Side-chain changes in a nanobody designed against a FlgD/Vpr Ig-like domain

The target was a FlgD/Vpr Ig-like domain-containing protein from the FCB group of bacteria, modelled with this sequence: MQIEEGLSITEKSGTRIGEFVLHQNYPNPFNPETVIEYQLPRAADVEISIFNLQGQKMTTLVQEYRSAGSHKIIWDGTDKYSQQVASGVYLYQLKIGKFMQVKKMMLLR

The starting binder was a 114-residue nanobody: QVQLVESGGGLVQAEGSLRLSCLVSGDVPSLAIMGWYRQAPGKQREFVARIRGLDSTYYADSVRGRFTISKDNSKKTLYLQMGSLQPEDTAVYYCRLLWESPYWGQGTQVTVSS

In silico complex, binder last:
């Protein structure tokens, strides 16, 4: 569903049509690499970014036009300056226009 | 499909220089993390350098100040300029690209004689 709620969202009774999906990363916890999967019902300009719990953007992993279908991206636990980030909880965000979904992940070095 | 092909390895005297190249085939996102790793005989593969974007770089302590990573997006090529080479730098050097999957090249041998 969905769902477009706070961040963005969707709806329904057993059949889902045309929804963007952000999956939970795996492995979680991770050290230092994790896979983030997402699904696009149609081609779109995709942004996937990593934030700390203070809301500071650590890096952007994806910022480009992507075709419909299932996609993956790997994060290696480094920030936009190529420095390793500390162990802790991070947020990853899928943003496509006004659609936005956020999930948590745990880096344990 | 992404493929990585390293070149530029060879035999060089201590204090010498080499430039490694990694040609990338396929569509490479500009935000992909690229880097160099190396493996000496009997040792684990170790990190050498990585680059994000055009100029966000990071180096292993053992090579900082001697090696320079760079890339040319128009040529789809990642470079490692290696200077002040020492026998301890002898290894197979691997190009790596990280996007939806980790991609590795087949490696290029660098041998530094004393």
């Amino acid at each position: 569903m969905q769902i477009e709620e706070g961040l963005s969202i969707t709806e329904k009774s057993g059949t889902r049509i045309g929804e963007f999906v952000l999956h939970q990363n795996y492995p979680n916890p991770f050290n230092p690499e994790t896979v983030i999967e997402y699904q696009l019902p149609r081609a779109a300009d995709v942004e996937i970014s990593i934030f700390n719990l203070q809301g500071q953007k650590m890096t952007t992993l994806v910022q480009e036009y992507r075709s419909a279908g299932s996609h993956k991206i790997i994060w290696d636990g480094t920030d936009k300056y190529s420095q390793q980030v500390a162990s802790g909880v991070y947020l990853y965000q899928l943003k496509i226009g006004k659609f936005m979904q956020v999930k948590k992940m745990m880096l344990l070095r | 499909q992404v493929q990585l092909v390293e070149s530029g390895g060879g035999l060089v005297q201590a204090e010498g220089s080499l430039r490694l190249s990694c040609l990338v085939s396929g569509d490479v996102p500009s935000l992909a993390i690229m880097g160099w790793y190396r493996q000496a005989p009997g040792k684990q593969r170790e990190f050498v350098a990585r680059i994000r974007g055009l100029d966000s770089t990071y180096y292993a302590d053992s090579v900082r100040g001697r090696f320079t990573i760079s890339k040319d997006n128009s040529k789809k090529t990642l470079y490692l300029q290696m200077g002040s080479l020492q026998p301890e730098d002898t290894a197979v050097y691997y190009c790596r690209l990280l996007w939806e999957s980790p991609y590795w090249g087949q490696g290029t041998q660098v041998t530094v004689s004393s």

Residues are numbered sequentially along each chain, without an antibody numbering scheme. The target site combined strand residues (T59 to E64, R66 and K72 to I74) with loop residues (E33, D76 and T78 to Q83). The binder's CDR1 lay against the first strand segment, CDR2 faced the polar loop around S82, and CDR3 reached across the strands to E33. All structures and effects on binding described here are computed predictions and may be mistaken. Each candidate was built from and compared with the template, the best design up to that point.

The first candidate carried R50N in CDR2, where the arginine lay against target T78 and S82 and hydrogen-bonded to the S82 backbone. Predicted binding was much weaker, and the change was dropped. No reliable bound arrangement emerged. Asparagine can form hydrogen bonds, but it probably lacked the reach or charge needed here.

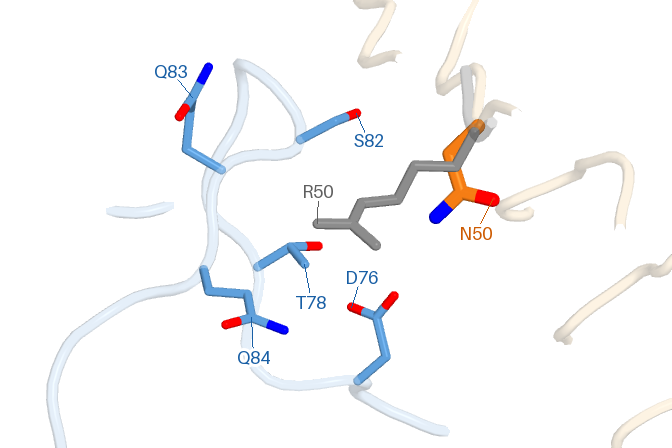
R50N near target D76, T78, S82, Q83 and Q84, with the old side chain gray, the new one orange and target residues blue. In every panel, a dashed line is a polar contact in that particular model; the text goes by what most predictions agree on, which may be fewer bonds.

The next candidate combined Y58G in CDR2 with P102Y in CDR3. Y58 rested against target S82 and Q83, while P102 only grazed target I74. Predicted affinity was higher, and both changes entered the template. G58 made little contact, but the backbone of neighboring T57 gained a hydrogen bond to target Q83. Y102 lay against target E33 and I74 and hydrogen-bonded to E33. Either the extra room in CDR2 or the new ring in CDR3 could have supplied the gain.

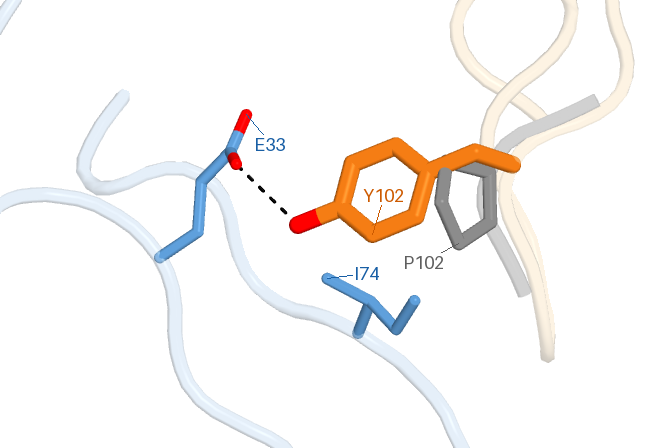
P102Y with target E33 and I74.

M34L altered a CDR1 residue that had no persistent contact with the target. The change was predicted to strengthen binding and was carried forward. Leucine made no lasting contact either, so the interface does not explain the result. An effect on the nanobody's internal packing is one possibility.

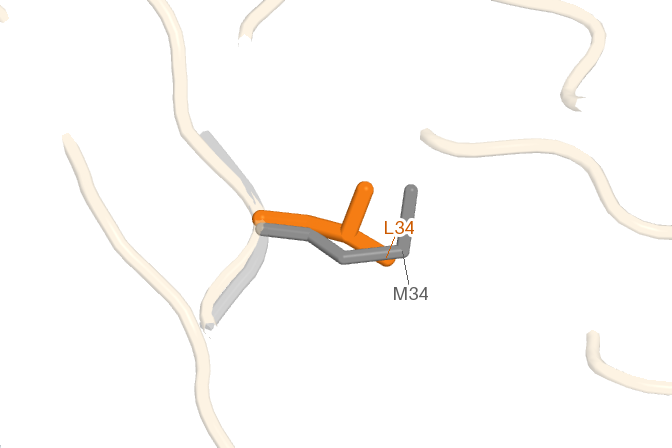
M34L, with no target residue near enough to be drawn.

R52D in CDR2 was then paired with S101Q in CDR3. R52 hydrogen-bonded to target T78, S82 and the D79 backbone and leaned on K80, whereas S101 merely brushed target I74. The pair was predicted to be very harmful and was discarded. The candidate could not be placed on the target with confidence. A short, negative side chain near target D76 and D79 is a plausible cause, although S101Q may have contributed.

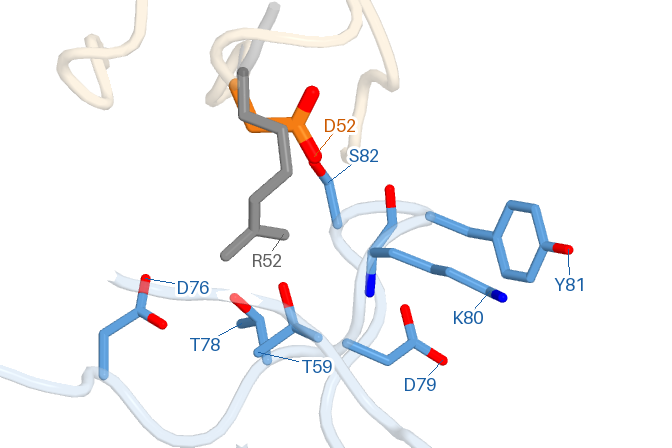
R52D, laid onto the template's pose, with target T59, D76 and T78 to S82.

Y102L replaced the CDR3 tyrosine that covered target E33 and I74 and hydrogen-bonded to E33. Predicted affinity fell, so tyrosine stayed. Leucine hardly reached either partner, and binder L31 lost its contact with target Q63. Hydrophobicity alone seemed a poor substitute for a long ring with a polar tip.

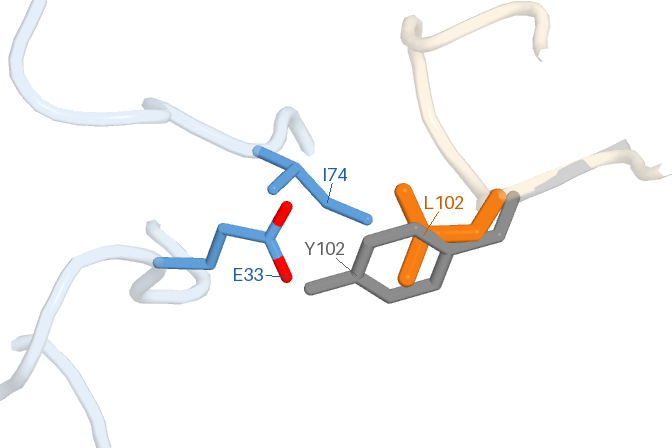
Y102L with target E33 and I74.

Another candidate joined S56T in CDR2 to E100P in CDR3. S56 touched target Y81 and hydrogen-bonded to the K80 backbone and to S82, while E100 lay against target K72. Together the changes were predicted to weaken binding greatly, and neither was kept. The model gave no dependable complex. Threonine's extra methyl group might have crowded the target loop, or proline might have distorted CDR3.

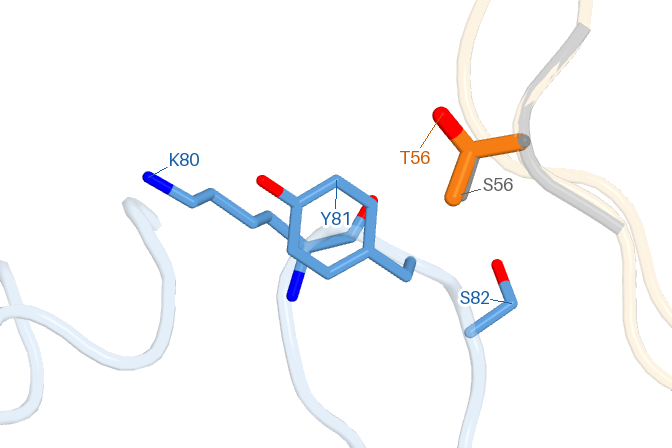
S56T, laid onto the template's pose, with target K80, Y81 and S82.

R50V and R52H replaced both CDR2 arginines at once. In the current template, R50 formed a salt bridge with target D76 as well as contacting T78 and S82, and R52 engaged target T78, D79, K80 and S82. Predicted binding was far weaker, and the arginines remained. No convincing binding geometry was found. Both replacements were shorter and largely uncharged, which probably suited this polar loop poorly, but their effects could not be separated.

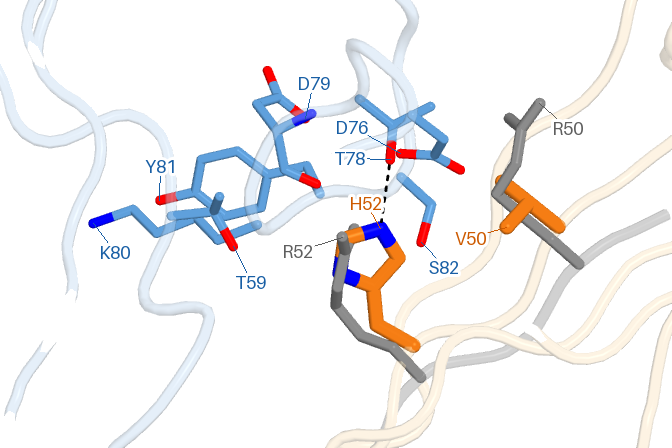
R50V and R52H with target T59, D76 and T78 to S82.

S56L and E100K came next, changing the serine bonded to target K80 and S82 and the glutamate beside target K72. This combination was predicted to be very harmful and was set aside. Its position on the target was uncertain. Leucine added bulk and removed a hydroxyl, while lysine put a positive charge near K72, and either could have been responsible.

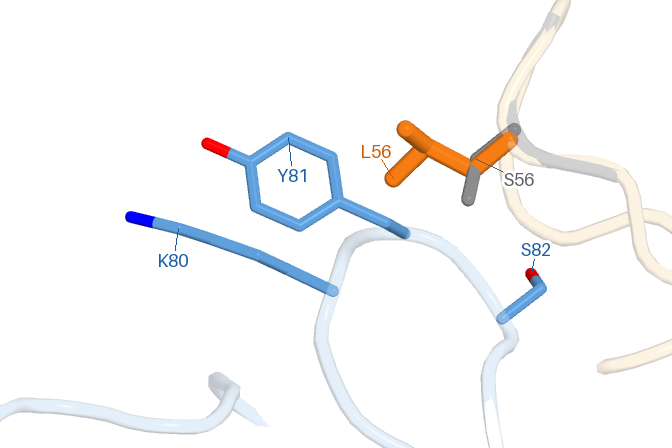
S56L, laid onto the template's pose, with target K80, Y81 and S82.

S56N changed that serine alone, at its site against target K80, Y81 and S82. Predicted affinity was much lower, so S56 was retained. Asparagine kept the bond to the K80 backbone but lost Y81 and S82. Binder R50 and R52 both lost target T78, and R50 lost its bond to the S82 backbone, although R52 gained one to target T59. Even a modestly larger polar residue appeared to unsettle the surrounding network. A need for a small side chain would also fit the threonine and leucine candidates.

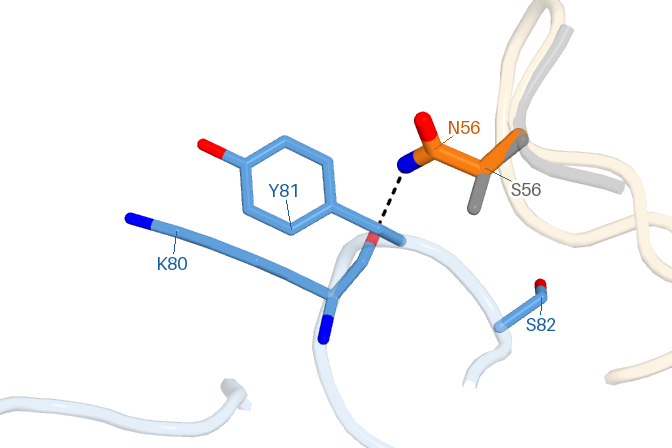
S56N with target K80, Y81 and S82.

G58F was combined with Y102T. The glycine scarcely met target S82 and Q83, while the tyrosine engaged target E33 and I74. The pair was predicted to weaken binding sharply and was not adopted. F58 made contact with S82 and Q83, but T102 fell almost out of reach of its partners. R50 lost target D76 and T78, and R52 exchanged its bond to target S82 for one to T59. The ring at 58 may have displaced CDR2, and threonine's hydroxyl probably sat too close to the backbone to replace tyrosine's. Neither change could be blamed alone.

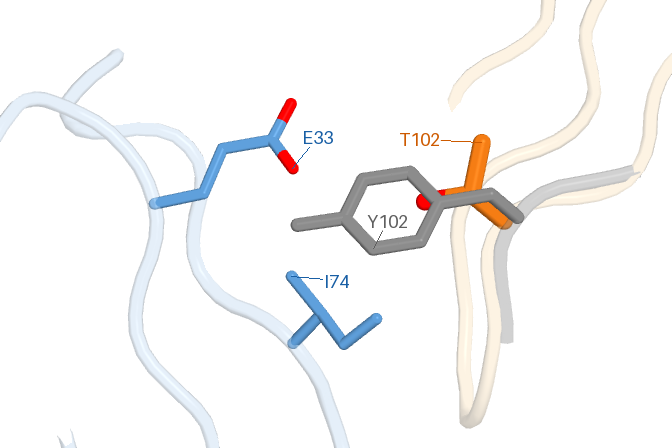
Y102T with target E33 and I74.

R96K exchanged one positive residue for another in CDR3, where the arginine formed a salt bridge with target E33. Predicted binding was much weaker, and the template kept R96. Lysine preserved the salt bridge, and the only contact lost was the bond from R52 to target S82. This hardly explains so large an effect, though arginine's broad, flat guanidinium group may have given a better geometry.

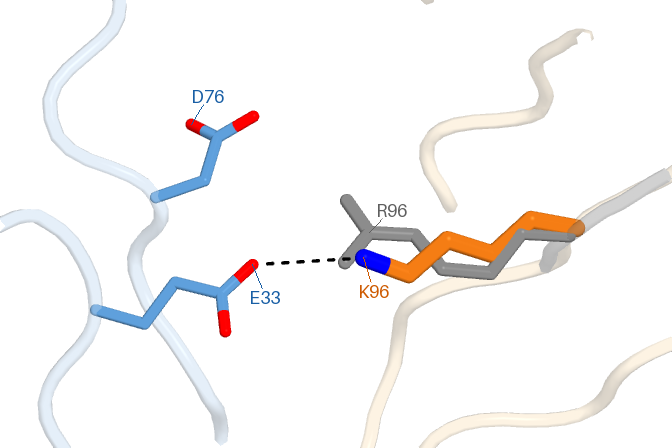
R96K with target E33 and D76.

T57Y enlarged a CDR2 residue that hydrogen-bonded to target Q83 through its backbone. The change was predicted to be harmful and was left out. The backbone bond survived, but the ring added no contact. R52 lost target K80 and S82 while gaining a bond to T59, suggesting that the bulkier residue shifted CDR2.

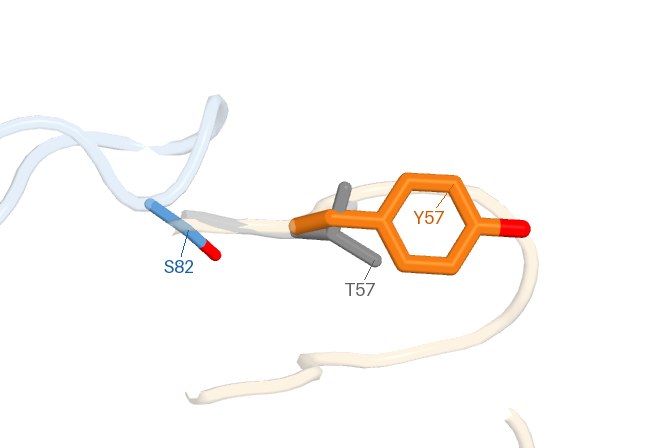
T57Y with target S82.

L31R introduced a charge into CDR1, where leucine rested on target T60, V62 and Q63. Predicted affinity was about the same, and the template was left as it stood. Arginine still lay against T60 and V62, and it hydrogen-bonded to Q63 and the T60 backbone. Its aliphatic stem probably stood in for leucine, while the new bonds may only have repaid the cost of shedding water.

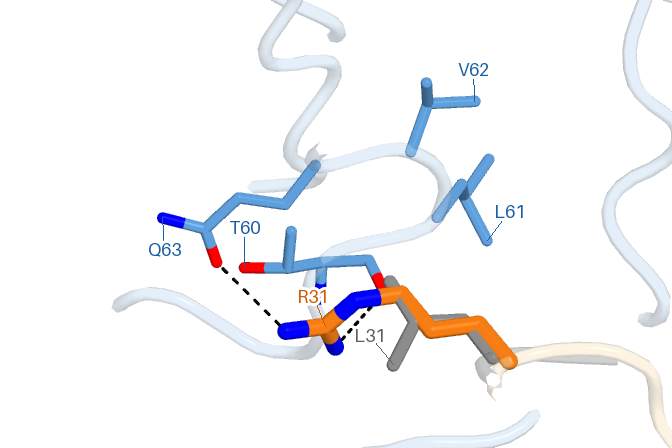
L31R with target T60, L61, V62 and Q63.

R50L put a hydrophobic residue in place of the arginine that paired with target D76 and contacted T78 and S82. Predicted affinity dropped steeply, and the change was rejected. As with asparagine at this position, no trustworthy complex was obtained. Since polar and hydrophobic replacements fared alike, the site probably required arginine's length, its charge or both.

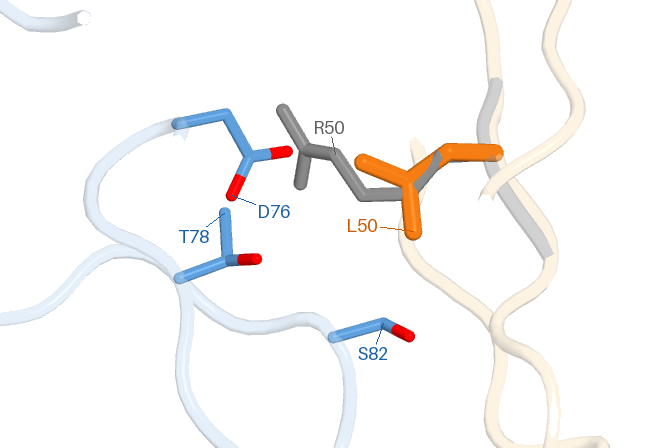
R50L, laid onto the template's pose, with target D76, T78 and S82.

E100D shortened the acidic CDR3 residue lying against target K72. It was predicted to be helpful and became part of the template. Aspartate kept the K72 contact, and neighboring W99 gained a contact with target E64. The shorter side chain may have let CDR3 settle more closely onto the strands while preserving the negative charge.

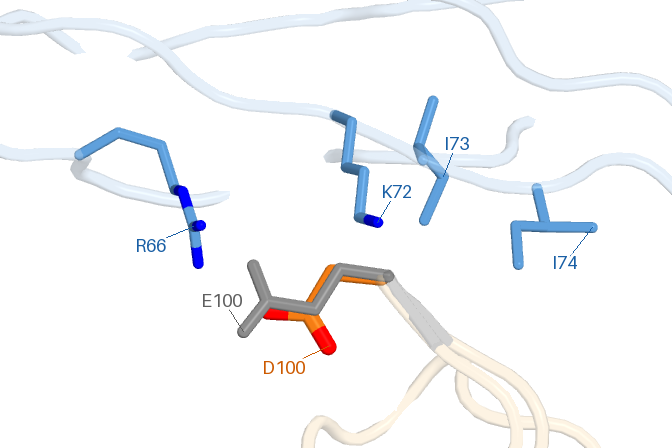
E100D with target R66, K72, I73 and I74.

Y102F removed only the hydroxyl from the tyrosine that bonded to target E33 and lay against E33 and I74. Predicted binding was weaker, so Y102 was kept. Phenylalanine still touched both residues but could not form the hydrogen bond. This comparison suggested that the hydroxyl itself contributed, in agreement with the leucine and threonine candidates.

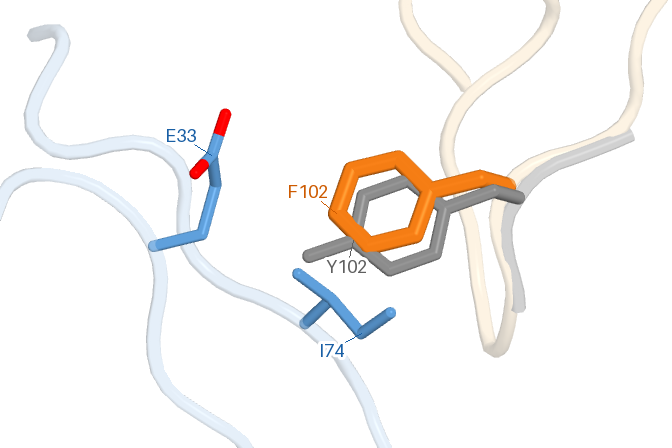
Y102F with target E33 and I74.

The best design overall carried M34L, Y58G, E100D and P102Y. Its interface was modelled with confidence, and its predicted binding was much stronger than that of the starting nanobody. Its sequence was: QVQLVESGGGLVQAEGSLRLSCLVSGDVPSLAILGWYRQAPGKQREFVARIRGLDSTGYADSVRGRFTISKDNSKKTLYLQMGSLQPEDTAVYYCRLLWDSYYWGQGTQVTVSS

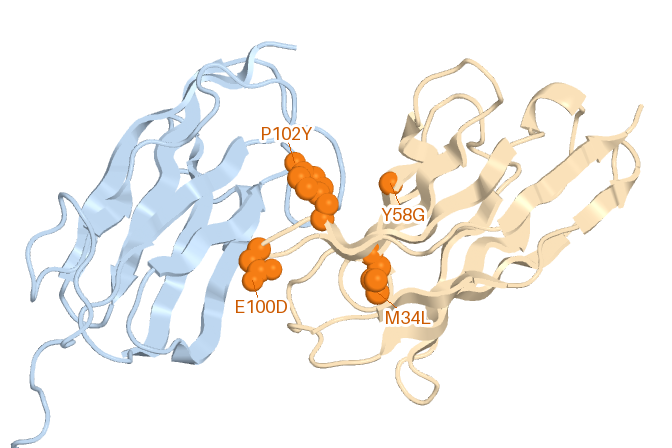
The final complex, with the target pale blue, the binder pale orange and side chains that differ from the start shown as orange spheres.

Against the target loop from D76 to Q83, the predictions favor long, positive arginines at binder positions 50 and 52 and a small serine at 56, although R52 was never changed alone. They favor threonine over tyrosine at 57. Glycine at 58 belonged to the best design, but its separate contribution was not established. At target E33, they favor arginine at 96 and tyrosine at 102, whose ring also covers target I74.

Along the strands, binder L98 contacted target I74 and D76, while W99 lay across target L61, V62, E64 and I73 and formed a backbone hydrogen bond with I74. Neither binder residue was varied. The predictions favor a short acidic residue at 100 beside target K72 and leucine at 34 away from the interface, and they accept leucine or arginine at 31. They argue against shortening or neutralizing the CDR2 arginines, adding bulk at 56 or 57, substituting lysine at 96, and giving up either the ring or the hydroxyl at 102.